# Antibody mutations at the surface of a PemK/MazF toxin

An arginine in one of the target's loops reached between the antibody's two chains, among aromatic rings and acidic side chains. It belonged to a bacterial PemK/MazF family toxin from a type II toxin-antitoxin system.

Target sequence: MTTEPGQVYLVDLGLAAKIRPMVVVSRKDANAPRALAVCAPMTTASRGSRYEIPVGRPGFLREQSFVNLQGLQSIQYHELKRMIGRLPDKEMQEVRRGLEWVFGLAGAKA

Starting antibody Fv: VH: QVQLVQSGAEVKKPGASVKVSCKASGYTFTDSFIHWVRQAPGQGLEWMGYINPRTGRTKYNEKFKGKATMTSDTSASTAYMELSSLRSDDTAVYYCARQEGISLNAFDYWGQGTTVTVSS VL: DIVMTQSPSTLSASVGDRVTITCKASQSVDTALAWYQQKPGKAPKLLISDATSLASGVPSRFSGSGSGTEFTLTISSLQPDDFATYFCQQNKSEPDTFGQGTKLEIK

All structures and outcomes came from comparing computed interfaces, and none was measured. Numbering ran sequentially along each chain, without an antibody numbering scheme.

That arginine was target R62. Each variant was built from and compared with the current lead, initially the starting antibody.

## Heavy-chain R54E and light-chain A32Y

The predicted verdict was strongly stabilizing for binding, and this variant became the current lead. Heavy-chain position 54, in CDR-H2, lay against target A45 before and after its charge reversal. The new CDR-L1 tyrosine grazed target G59, F60 and I84, where alanine had made no lasting contact. These small changes did not explain so large a gain.

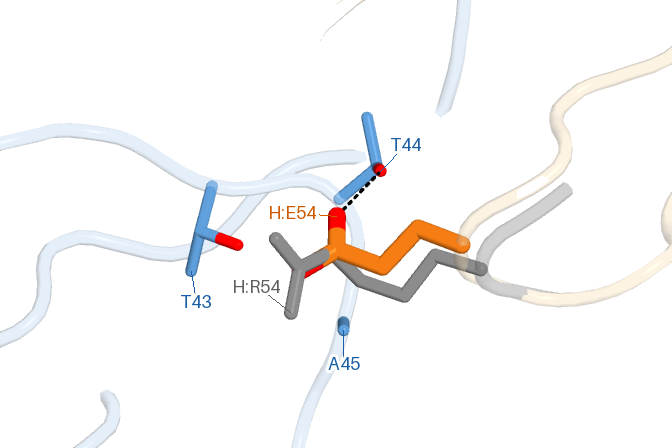
Heavy-chain R54E, with the old side chain gray, the new orange, and target T43, T44 and A45 blue. These views use one predicted model apiece and draw its polar contacts as dashes; only those that persist from model to model count as bonds in the text.

## Heavy-chain E100I/L104M

My read on this CDR-H3 pair was a predicted loss in affinity. Isoleucine met target I19 more fully than glutamate had, and methionine kept leucine's contacts with target F60, L61 and R62. The contacts left the decline unexplained.

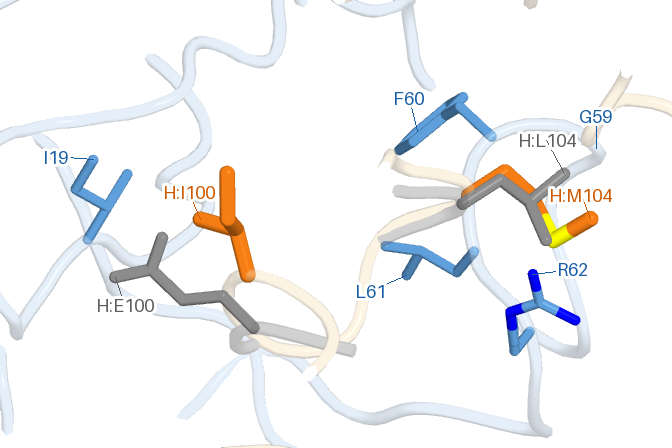
Heavy-chain E100I/L104M near target I19, F60, L61 and R62.

## Heavy-chain Y50A/E100D and light-chain E94D

If tested, this variant was expected to fall far behind the current lead. Heavy-chain Y50 had rested against target R62 and hydrogen-bonded to E63, while light-chain E94 paired with R62 and heavy-chain E100 skimmed target I19. No reliable complex emerged, so damage around the arginine was only an inference.

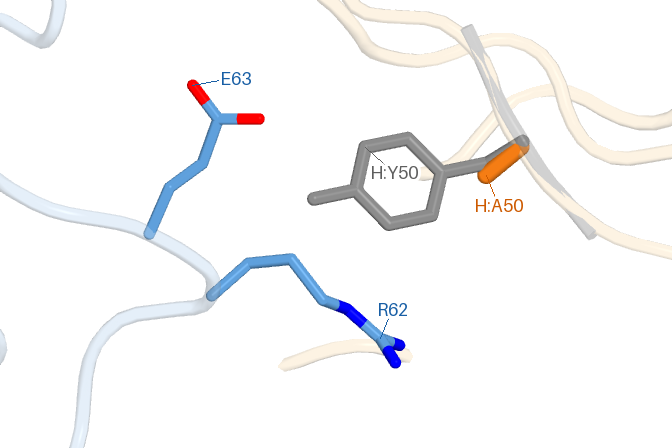
Heavy-chain Y50A, overlaid on the earlier design's pose, beside target R62 and E63.

## Heavy-chain F33Y and light-chain N91Y

The computed verdict was stabilizing, and both mutations were carried forward. The CDR-H1 tyrosine preserved phenylalanine's packing against target R62 and E63 and added a hydrogen bond to E63, although heavy-chain Y50 lost its own. Light-chain position 91 still only brushed target R62. The added hydroxyl plausibly suited the carboxylate, but neither mutation was tried alone.

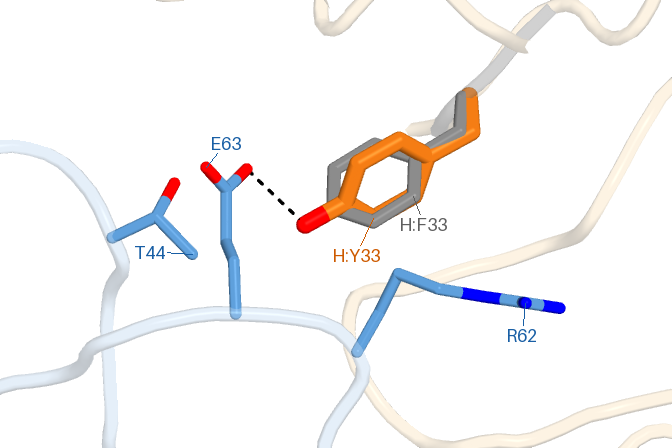
Heavy-chain F33Y beside target T44, R62 and E63.

## Heavy-chain D31S/L104M

I read this prediction as probably no real difference, so the current lead stayed. Serine in CDR-H1 still touched target K18 without aspartate's salt bridge, and methionine again matched leucine's contacts. The bridge therefore seemed dispensable, and heavy-chain E100I became the likelier cause of the earlier loss.

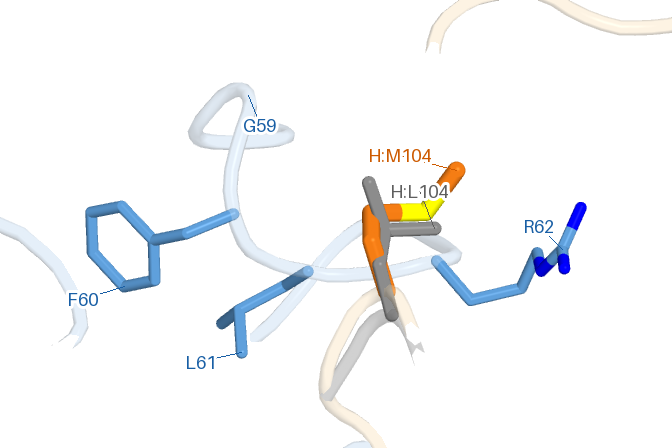
Heavy-chain L104M against target G59 through R62.

## Heavy-chain I102D and light-chain E94D

This pair was expected to trail the current lead by a wide margin. The CDR-H3 isoleucine had nestled among target P21, M42, T43, T44 and L61, with a backbone hydrogen bond to R62. Aspartate kept only P21 and took over the target K18 salt bridge from heavy-chain D31. The shortened light-chain acid still paired with target R62, making lost hydrophobic packing the likelier explanation.

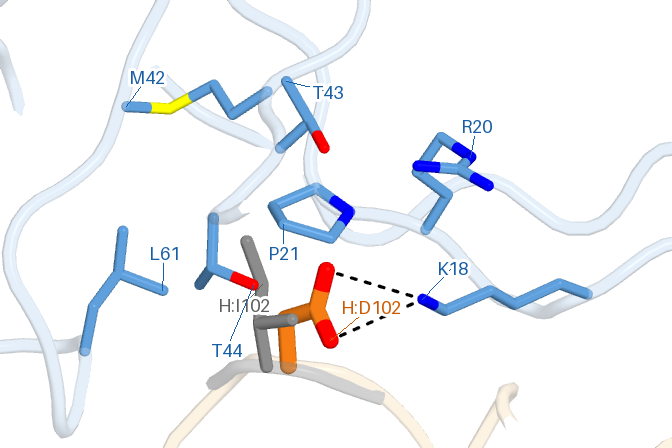
Heavy-chain I102D among target K18, P21, M42 and L61.

## Light-chain Y32T/D96W

The modelled verdict was strongly destabilizing. Threonine lost the faint CDR-L1 contacts, while tryptophan in CDR-L3 leaned on target R62 but could not replace aspartate's salt bridge. The pose shifted, and heavy-chain Q99 lost its hydrogen bond to that arginine, suggesting a disturbed polar network.

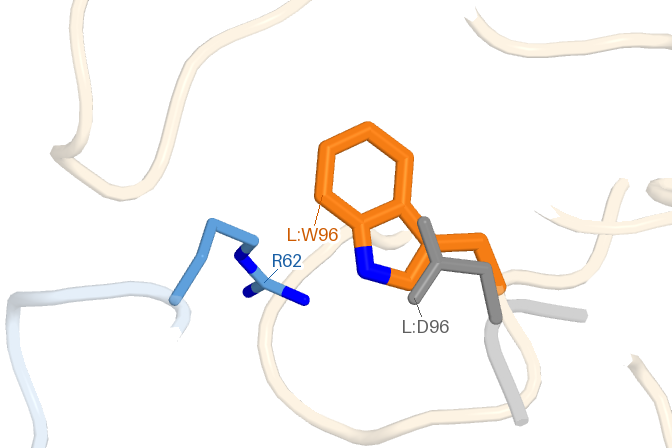
Light-chain D96W beside target R62.

## Heavy-chain I102D/N105G

My reading was a probable drop in computed affinity. Aspartate again traded most of isoleucine's packing for a salt bridge to target K18, apparently a poor exchange. Glycine, like the asparagine before it, scarcely reached target R62.

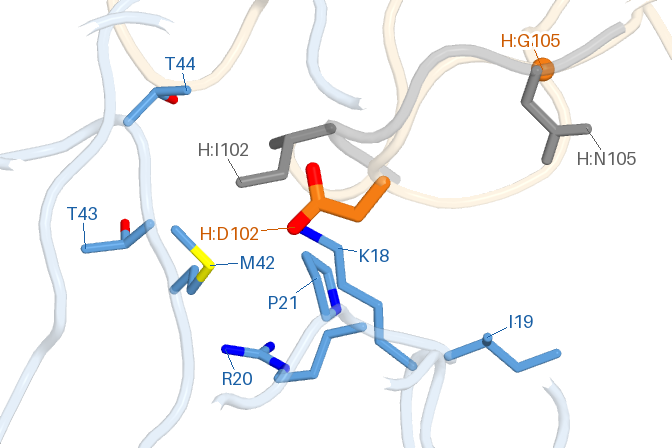
Heavy-chain I102D/N105G with target K18, P21 and M42.

## Heavy-chain E100I/L104G

In a test, this variant was expected to finish far behind the current lead. Isoleucine again settled against target I19. Glycine kept the backbone hydrogen bond to target F60 but lost leucine's packing on F60, L61 and R62. Since heavy-chain E100I/L104M had fared less badly, the missing side chain probably explained the extra loss.

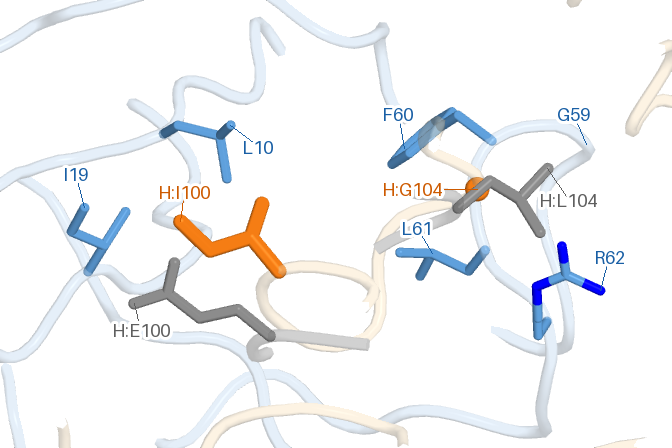
Heavy-chain E100I/L104G near target I19, F60, L61 and R62.

## Heavy-chain I102D/N105G/A106P

These mutations were predicted to destabilize binding severely. Aspartate again abandoned most of the packing for target K18, and glycine remained at the fringe of R62. Neither alanine nor proline held a target contact, so the deeper loss on adding proline may have reflected strain in CDR-H3.

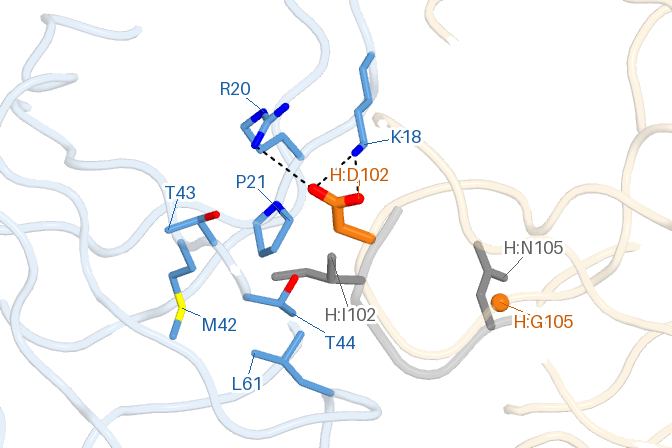
Heavy-chain I102D/N105G with target K18, P21 and L61.

## Heavy-chain L104E and light-chain D96T

I read this pair as a large predicted loss in affinity. It put a charge where leucine had covered target F60 and L61, and removed an acidic partner of target R62. Either could have hurt, but the antibody could not be placed reliably, leaving its new contacts unknown.

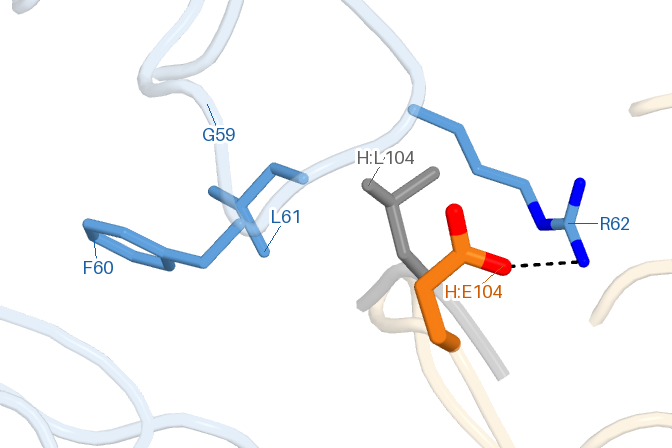
Heavy-chain L104E with target G59 through R62.

## Heavy-chain H35Q/Q99D

This variant was expected to come out behind the current lead. Heavy-chain position 35 stayed marginal to target R62, while aspartate in CDR-H3 turned glutamine's hydrogen bond with it into a salt bridge. With two light-chain acids already there, a third perhaps cost more in repulsion and lost hydration than it returned.

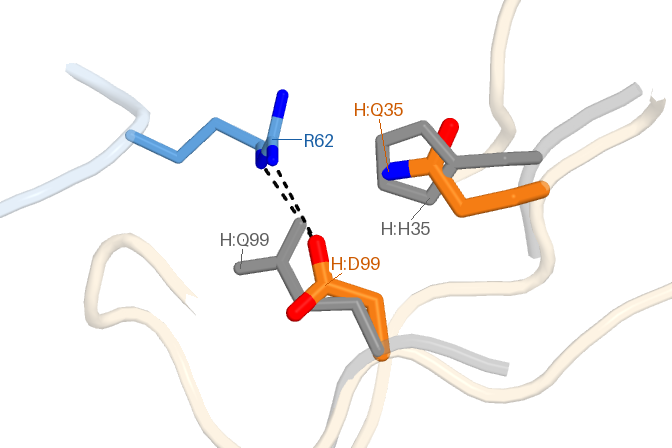
Heavy-chain H35Q/Q99D around target R62.

## Heavy-chain Y33I and light-chain Y32M/D96S

The computed verdict was sharply destabilizing. Isoleucine still touched target R62 but lost tyrosine's packing and hydrogen bond with E63. Serine gave up the salt bridge to target R62, and methionine brushed only G59. Loosening the hold on both charged residues probably mattered, though the contributions could not be separated.

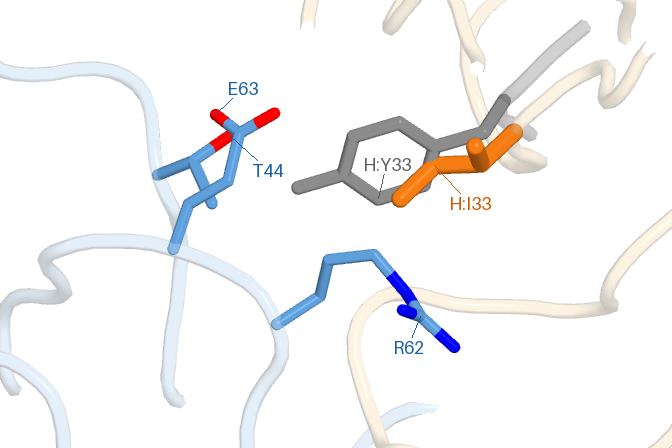
Heavy-chain Y33I beside target T44, R62 and E63.

## Heavy-chain T55E/I102M

My read was that predicted affinity probably fell. Glutamate in CDR-H2 lay against target A45 as threonine had, and methionine retained all of isoleucine's partners. The contacts offered no clear cause, although the added charge or methionine's flexibility could have contributed.

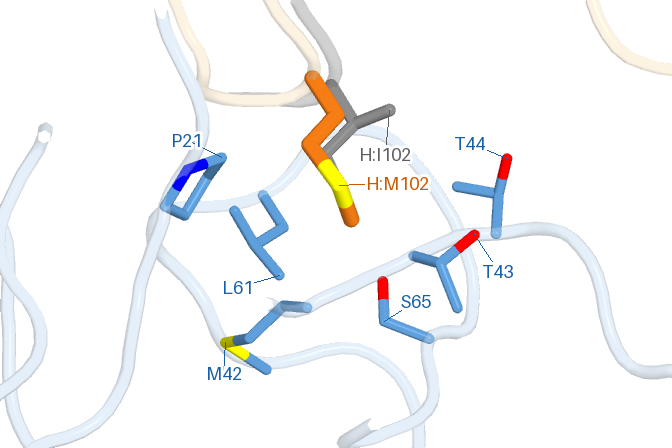
Heavy-chain I102M among target P21, M42, T43, T44 and L61.

## Heavy-chain D31K/L104Y

If tested, this pair was expected to lag behind the current lead. Lysine lost aspartate's contact with target K18, consistent with repulsion between like charges. Tyrosine preserved leucine's contacts with target F60, L61 and R62, though a cost from its bulk could not be excluded.

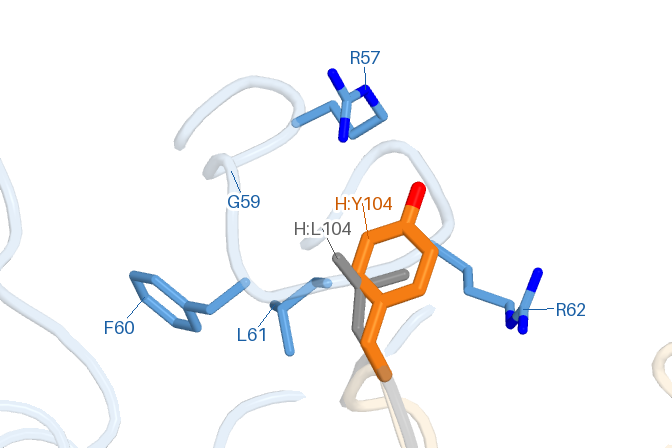
Heavy-chain L104Y against target F60, L61 and R62.

## Heavy-chain Y50R/R57T/S103Y

The predicted verdict was stabilizing, and this variant became the current lead. Heavy-chain R50 exchanged tyrosine's packing on target R62 for a salt bridge to E63. Heavy-chain position 57 gave up its own bridge to E63 and a bond to the target T44 backbone, but threonine hydrogen-bonded to E63. In CDR-H3, tyrosine covered target L10 and I19, where serine had made only glancing contacts. The relocated charge, the added hydrophobic contact or both could have helped.

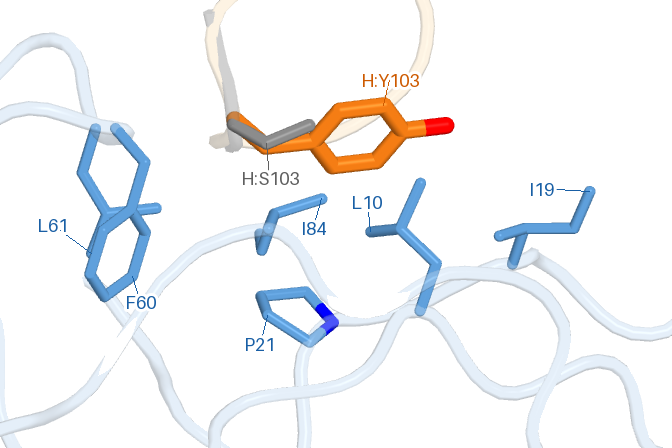
Heavy-chain S103Y near target L10, I19 and P21.

## What this target wanted from a binder

The best design carried heavy-chain F33Y/Y50R/R54E/R57T/S103Y and light-chain A32Y/N91Y. Its interface was modelled with confidence, and its predicted binding was far better than the starting antibody's.

Final sequence: VH: QVQLVQSGAEVKKPGASVKVSCKASGYTFTDSYIHWVRQAPGQGLEWMGRINPETGTTKYNEKFKGKATMTSDTSASTAYMELSSLRSDDTAVYYCARQEGIYLNAFDYWGQGTTVTVSS VL: DIVMTQSPSTLSASVGDRVTITCKASQSVDTYLAWYQQKPGKAPKLLISDATSLASGVPSRFSGSGSGTEFTLTISSLQPDDFATYFCQQYKSEPDTFGQGTKLEIK

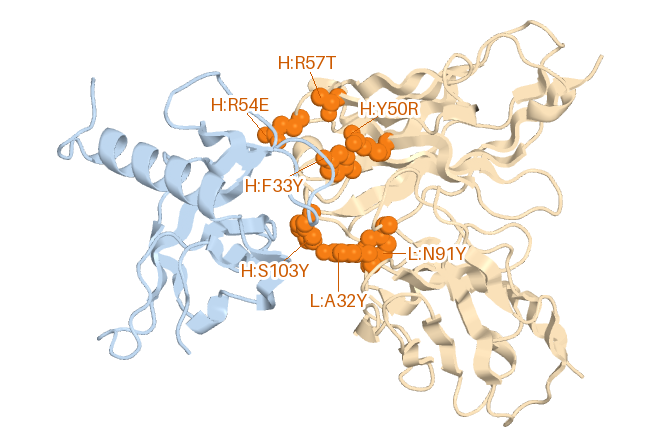
The final complex, with the target pale blue, the antibody pale orange and side chains that differ from the start as orange spheres.

The predictions favored surrounding target R62 with the acids of light-chain E94 and D96 and the neutral amide of heavy-chain Q99. Target E63 was best served by heavy-chain R50 and hydrogen bonds from heavy-chain Y33, N52 and T57. At the edges, heavy-chain D31 and light-chain D50 paired with target K18 and R82, respectively.

In CDR-H3, the predictions favored substantial hydrophobic side chains: heavy-chain I102 against target P21 and L61, heavy-chain Y103 over target L10 and I19, and leucine or perhaps methionine at heavy-chain position 104 against target F60 and L61. They disfavored variants that put an acid at heavy-chain position 102 or 104, glycine at 104 or proline at 106, and those that removed light-chain D96. Because the mutations came in groups, these preferences were firmer for combinations than for single residues.